Biochemist: The target is a putative metallo-hydrolase from Clostridium sp., possibly just one domain of it, and the binder is a nanobody, numbered sequentially along its chain.

Target: MKFIEQRKMAFGKMKRADHFLKEGDEFIFSGKKVEIIETPGHSRGSLSYYVDGLLFSGDVLFQNSVGRTDLPGGNMEELLYSIKEKLMKLPGETRVFPGHGPETTLAMEKAFNGYLR

Starting design: QVQLQESGGGLEQPGGSLRLSCATSGVISRINVIGWYRQAPGKQRELVATFASNGRTSYADFVEGRFTISRDNAKNTVYLQMNGLRPEDTAVYYCHAIVRRRSDGSIDHYWGQGTQVTVSS

Predicted structure:
């Protein structure tokens, strides 16, 4: 619990600077390589962070839901592509920590999330 | 709380078949997602197939129609029928279960100890 919250706070601070980050960039945090995945669709600049079997999906993927796309820069087709073709290529047991709401896994969302049908 | 026990691994020749079993200690229909992963030496563990409580199945692309996952609720067991075996299928195969607790929505992960599948070239 404290480990997950610490990483959420660290990625929250990085998100405020994320206009300088893009897919393919990597950095080390607490001795672990953090992979950056560009996951546009909620916003053009939406990023997701993958480290040590954990996916911090921000406002892209939630339990039984996806990010809203009705604001400027939103695009549902692009959002679903980001999820289906990028995030879902990660191991199915990957634990997903959205920006808000409960933890899930990629396997659970693939099986039960109605937006990803 | 859920215990998983794999069986059915062994040595086989290319083109052969094996059937893996994963017996669960609980009611298998209450497991949200149960499935098979594999890990070859020096490689990352990778998903093979899943069976969700709503009946939905999913397979990794490398399966190419050769494997079938199935569930027997009366026996609390999930199976992986492996046909058309290839040397690259050589790995330890693990059963994995995901359960979302009804009390607080937390996710529990359970792993079996694994069963070795070896396909000789």
């Amino acid at each position: 619990m404290k480990f997950i919250e610490q990483r959420k706070m660290a990625f929250g601070k990085m998100k405020r600077a994320d206009h300088f980050l893009k897919e393919g960039d990597e950095f080390i945090f607490s001795g672990k390589k953090v992979e950056i995945i560009e996951t546009p669709g909620h916003s053009r600049g939406s990023l997701s962070y993958y480290v040590d079997g954990l996916l911090f999906s921000g406002d892209v993927l939630f339990q039984n839901s996806v990010g809203r796309t009705d604001l400027p820069g939103g695009n549902m087709e692009e959002l679903l592509y980001s999820i289906k073709e990028k995030l879902m290529k990660l191991p199915g047991e990957t634990r997903v920590f959205p920006g808000h709401g409960p933890e899930t896994t990629l396997a659970m969302e693939k099986a039960f999330n109605g937006y990803l049908r | 709380q859920v215990q998983l026990q794999e069986s059915g691994g062994g040595l086989e020749q290319p083109g052969g078949s094996l059937r893996l079993s994963c017996a669960t200690s609980g009611v298998i229909s209450r497991i949200n997602v149960i499935g098979w992963y594999r890990q070859a030496p020096g490689k990352q563990r990778e998903l093979v197939a899943t069976f969700a409580s709503n009946g939905r199945t999913s397979y990794a692309d490398f399966v190419e129609g050769r494997f079938t996952i199935s569930r027997d609720n009366a026996k609390n067991t999930v199976y992986l029928q492996m046909n058309g075996l290839r040397p690259e299928d050589t790995a330890v195969y693990y059963c994995h279960a995901i359960v979302r607790r009804r009390s607080d929505g937390s996710i529990d992960h359970y792993w079996g100890q694994g069963t070795q599948v070896t396909v000789s070239s």

How does the nanobody sit?

Structural biologist: All the structures and binding effects here are predicted by computation, not measured. CDR1 and CDR2 rest against a target helix containing A107, M108, K110, A111 and F112. CDR3 reaches from that helix to the target's loop residues Q63 and E103 to T105, while framework Y37 and W111 meet the target's E93.

Biochemist: The first trial is the binder's A52->G/S58->E/G105->W. What do those residues touch?

Structural biologist: In CDR2, A52 lies against target F112 and S58 hydrogen-bonds to target K110; CDR3's G105 has no steady partner. Predicted affinity falls sharply. No reliable pose emerges, so no single mutation can be blamed.

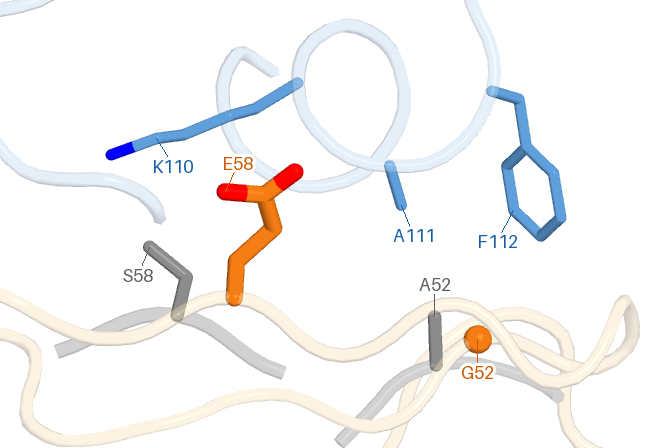
A52->G and S58->E near target K110, A111 and F112, with old side chains gray, new ones orange and target residues blue. Throughout, dashed lines are the polar contacts of just the one model drawn; the description keeps to bonds found in a majority of the models.

Biochemist: What about I98->V/S106->G/H109->Q, all in CDR3?

Structural biologist: I98 contacts target T105 and M108, S106 has no consistent contact, and H109 grazes target E93, R95 and T105. The set is predicted to improve binding and becomes the parent sequence. V98 keeps M108, and Q109 hydrogen-bonds to the E93 backbone. Binder R100 gains a bond to target T104, while binder R56 stops packing against target A111. The added hydrogen bonds may explain the gain, though the mutations share the credit.

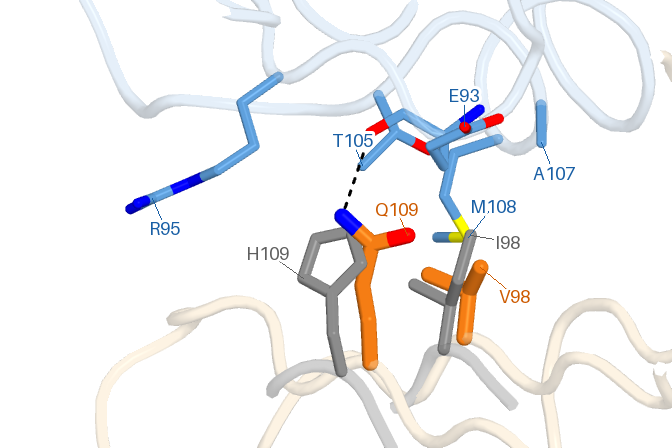
H109->Q and I98->V with target E93, R95, T105, A107 and M108.

Biochemist: And N54->Y in CDR2?

Structural biologist: N54 rests on target F112. With tyrosine, predicted affinity falls. The ring still meets F112, but binder A52 loses its contact there, so a rigid, bulky group may crowd its neighbor away.

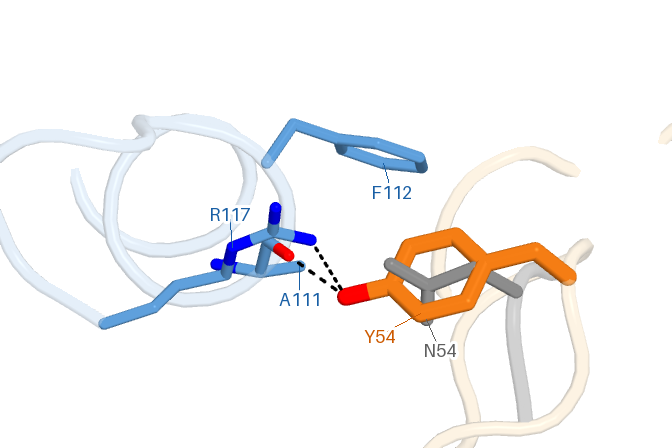
N54->Y beside target A111, F112 and R117.

Biochemist: How does N32->Q fare in CDR1?

Structural biologist: N32 sits against target M108 and F112. Glutamine is predicted to impair binding severely, leaving no dependable pose. It carries the same amide one carbon farther out, which suggests that length matters here.

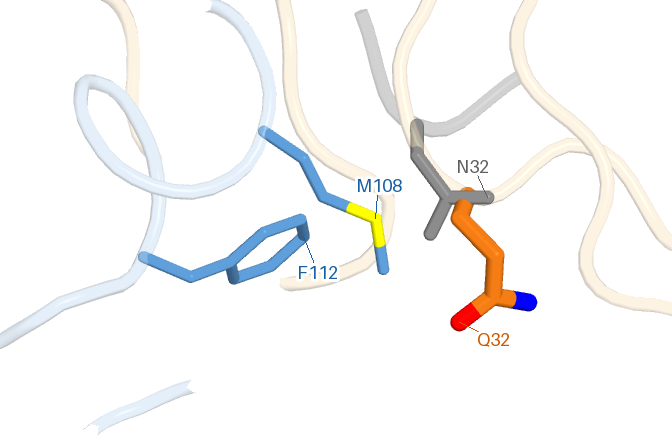
N32->Q beside target M108 and F112.

Biochemist: Next door, V33->L?

Structural biologist: In the parent sequence, V33 contacts target M108. Predicted affinity rises, and leucine is carried forward. It spans target A107 and M108, so the longer aliphatic chain probably covers this greasy helix face more fully. That seems to outweigh the packing lost by binder N32 on target F112, and by binder H96 and Q109 on target E93.

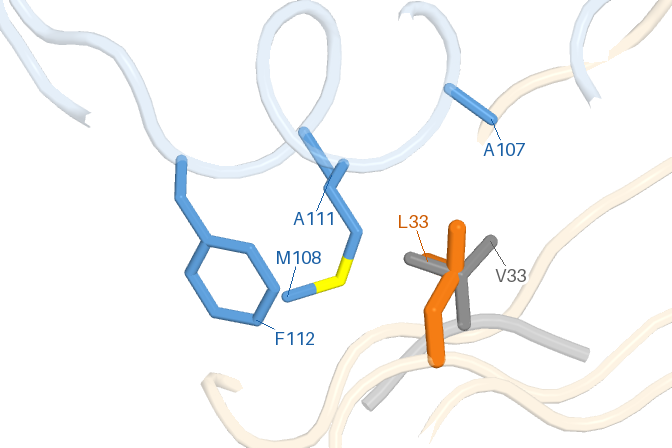
V33->L with target A107, M108, A111 and F112.

Biochemist: What happens with R56->K/V98->Y/R100->W?

Structural biologist: CDR2's R56 hydrogen-bonds to the target's A111 backbone, and V98 touches target M108. R100 lies along target Q63 and bonds to T104 and the E103 backbone. Predicted affinity falls steeply. K56 only brushes A111, Y98 covers target T105, A107 and M108, and W100 settles on M108. The extra packing apparently cannot replace the lost hydrogen bonds.

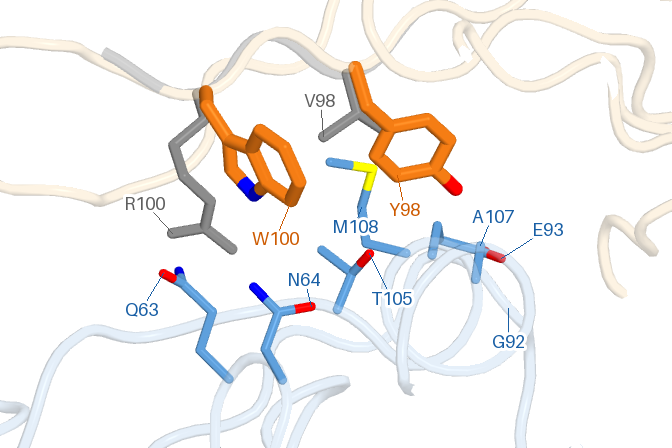
R100->W and V98->Y with target Q63, N64, G92, E93, T105, A107 and M108.

Biochemist: And N54->L/R100->T/Q109->Y?

Structural biologist: N54 touches target F112, R100 holds target Q63, E103 and T104, and Q109 bonds to the target's E93 backbone. Together the mutations are predicted to impair binding greatly. There is no trustworthy pose, though removing two hydrogen-bonding side chains from CDR3 is a plausible cause.

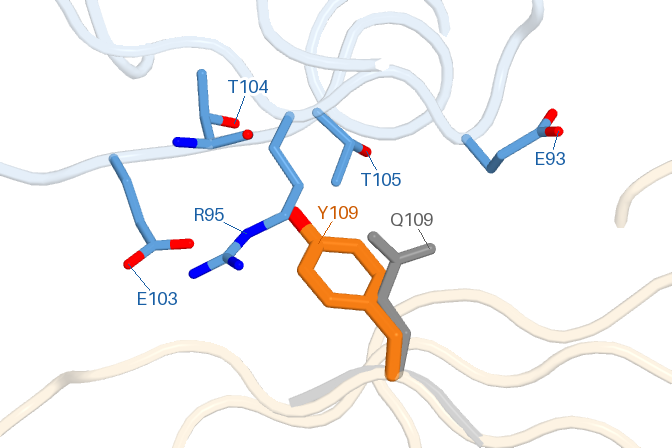
Q109->Y, with the variant laid onto the earlier pose, near target E93, R95, E103, T104 and T105.

Biochemist: What does N54->R do?

Structural biologist: It replaces the asparagine lying on target F112. Predicted affinity stays about level, and the parent sequence is kept. R54 finds no steady partner, so that contact looks dispensable. Unlike tyrosine, flexible arginine may simply bend out of the way.

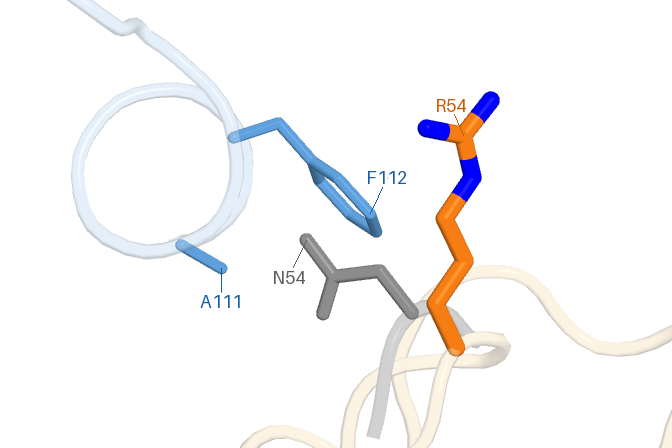
N54->R near target A111 and F112.

Biochemist: Take S53->R/R100->H/I107->N.

Structural biologist: CDR2's S53 skims target F112. In CDR3, R100 grips target Q63, E103 and T104, and I107 lies against the latter two. This trial is predicted to impair binding, and the nanobody adopts a different pose. H100 bonds to target Y115 and the V66 backbone and touches R68, N107 grazes target F62 and S65, and R53 has no stable contact. Losing both grips on the original loop may let the binder move.

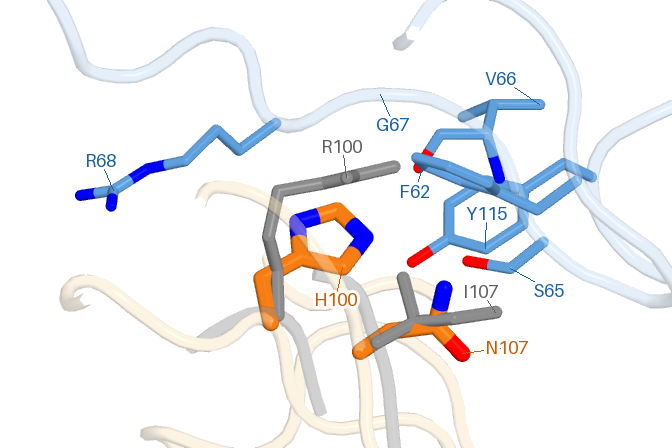
R100->H and I107->N, with the old binder laid onto the new pose, near target F62, S65, V66, G67, R68 and Y115.

Biochemist: How about A52->G/Y59->F in CDR2?

Structural biologist: A52 rests against target F112, and Y59 has no regular contact. Predicted affinity rises, making this the parent sequence. G52 just brushes F112, F59 just brushes target K110, and binder L33 now reaches F112 too. Removing the methyl may let the phenyl ring settle toward the leucine, but neither mutation is tested alone.

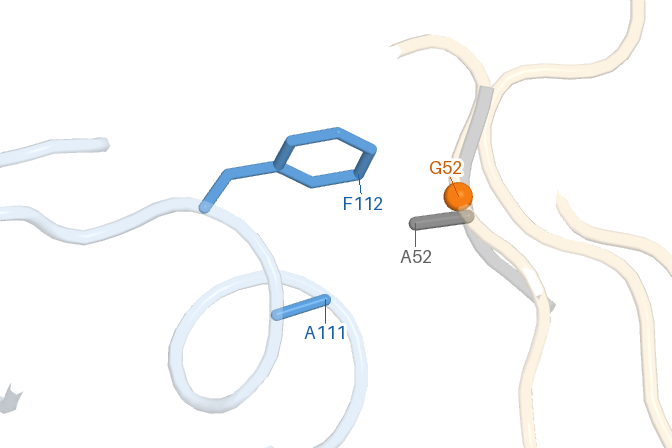
A52->G beside target A111 and F112.

Biochemist: And L33->Y/R100->G/I107->V?

Structural biologist: L33 covers target A107, M108 and F112. R100 contacts target Q63 and bonds to the E103 backbone; I107 lies on target E103 and T104, with its own backbone bonded to E103. Predicted affinity falls heavily, and no convincing pose remains. Both the helix and loop contacts are altered, so either could be responsible.

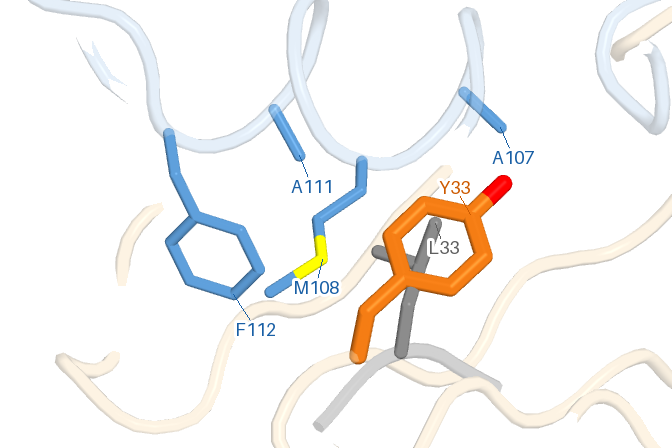
L33->Y with target A107, M108, A111 and F112.

Biochemist: What about S58->E/G105->W on this parent sequence?

Structural biologist: S58 now only grazes target K110, and G105 grazes target P102 and E103. Predicted binding is essentially unchanged, so neither is kept. E58 leans on target A111 without a salt bridge to K110, and W105 remains peripheral. Since this binder also has G52, it contains all three mutations from the first trial, suggesting that their effect depends on the surrounding sequence.

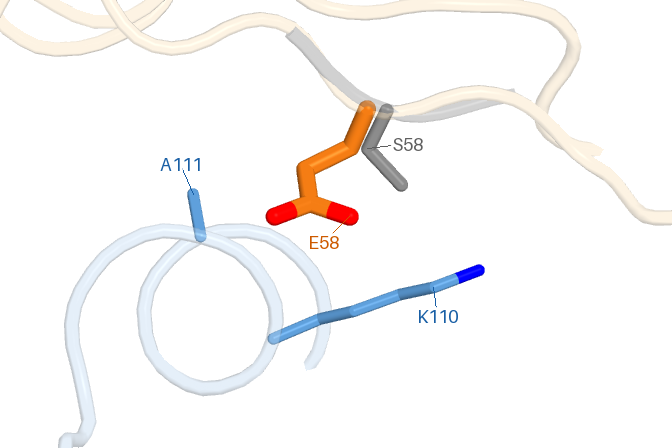
S58->E near target K110 and A111.

Biochemist: Then S53->Y/R56->G/G106->L?

Structural biologist: S53 lightly touches target F112, R56 sits near the similarly charged target R117, and G106 skims target E103. The trio is predicted to impair binding. Y53 stacks up against F112, G56 has no steady contact, L106 still only skims E103, and binder L47 gains target A107. With packing added and a likely repulsion removed, the contacts don't explain the loss.

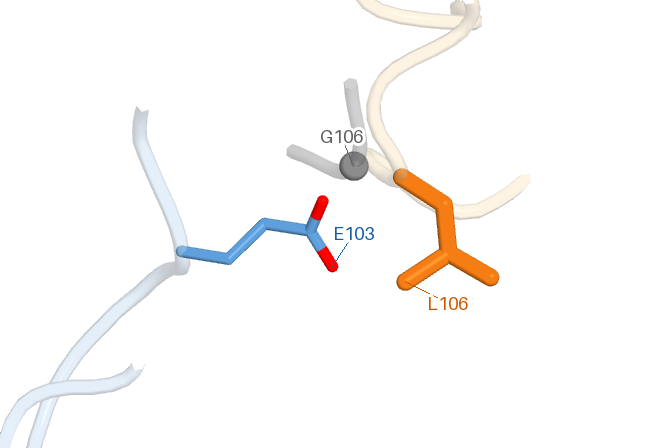
G106->L beside target E103.

Biochemist: What of L33->Y/R56->K/G105->L?

Structural biologist: L33 spans target A107, M108 and F112, R56 neighbors target R117, and G105 brushes target P102 and E103. Here predicted affinity falls a long way, without a credible pose. Both trials containing Y33 end like this, hinting that tyrosine is too bulky, although it never appears alone.

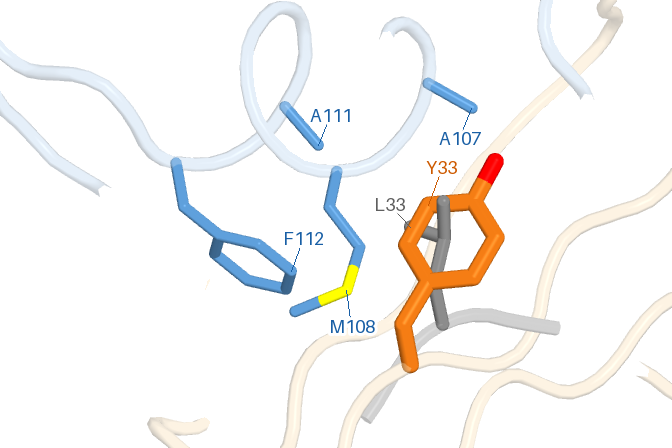
L33->Y against target A107, M108, A111 and F112.

Biochemist: And G52->V/S58->W?

Structural biologist: G52 and S58 make only glancing contact with target F112 and K110, respectively. The pair is predicted to impair binding badly. The nanobody shifts to another surface, with V52 on the target's Y49 and F56, and W58 on the target's L54, F56 and F97. The added bulk may not fit beside the original helix.

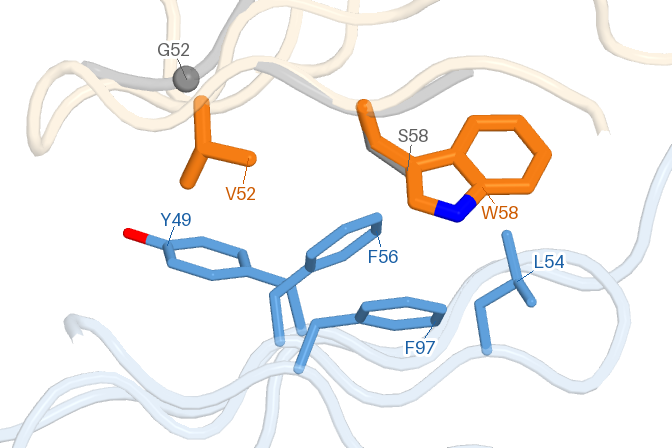
S58->W and G52->V, with the old binder laid onto the new pose, near target Y49, L54, F56 and F97.

Biochemist: What does R100->S do on its own?

Structural biologist: R100 lies along target Q63 and hydrogen-bonds to the target's E103 backbone. Predicted affinity falls sharply. S100 merely grazes target M108 and is presumably too short to reach the loops. Losing this arginine could likewise contribute to the declines in every other trial that replaces it.

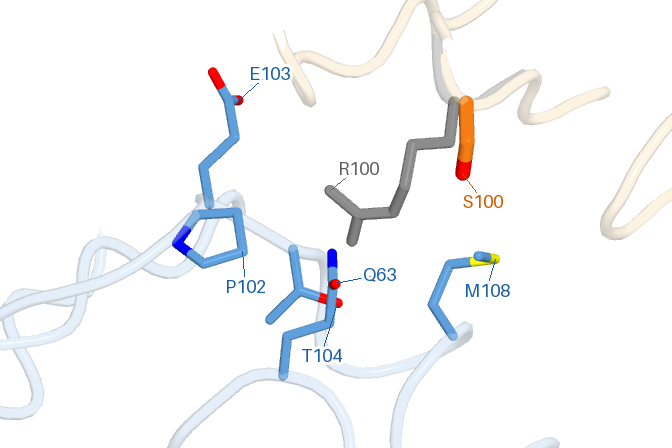
R100->S with target Q63, P102, E103, T104 and M108.

Biochemist: Which design comes out best overall?

Structural biologist: The one carrying V33->L/A52->G/Y59->F/I98->V/S106->G/H109->Q. Its predicted affinity is far above the starting design's, and its interface is modelled with confidence.

Final design: QVQLQESGGGLEQPGGSLRLSCATSGVISRINLIGWYRQAPGKQRELVATFGSNGRTSFADFVEGRFTISRDNAKNTVYLQMNGLRPEDTAVYYCHAVVRRRSDGGIDQYWGQGTQVTVSS

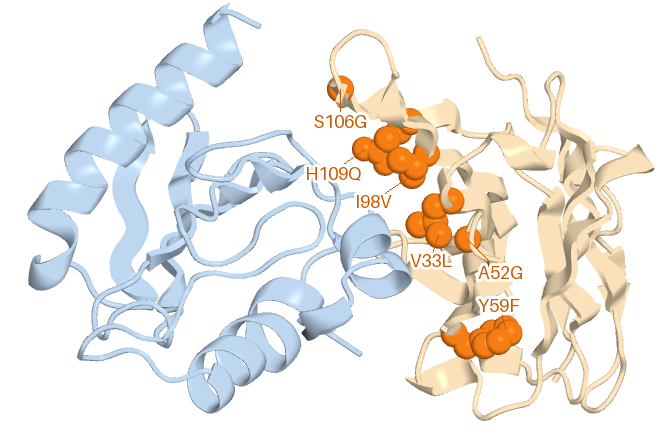
The whole final complex, with the target pale blue, the binder pale orange and side chains that differ from the start as orange spheres.

Biochemist: So what does this target want from a binder?

Structural biologist: The predictions favor snug aliphatic packing on the target's A107, M108 and F112, with leucine at binder position 33, supported by V98, a short N32 and a very small residue at 52. They also favor hydrogen bonds to the target's loop backbone: binder R100 and I107 hold E103, while binder Y37 and Q109 hold E93, with W111 packed alongside. The long arginine at 100 and the leucine at 33 have direct support from single mutations.

They argue against replacing R100, lengthening N32 or putting tyrosine at 54 and, less certainly, against tyrosine at 33 or added bulk at 52 and 58 together.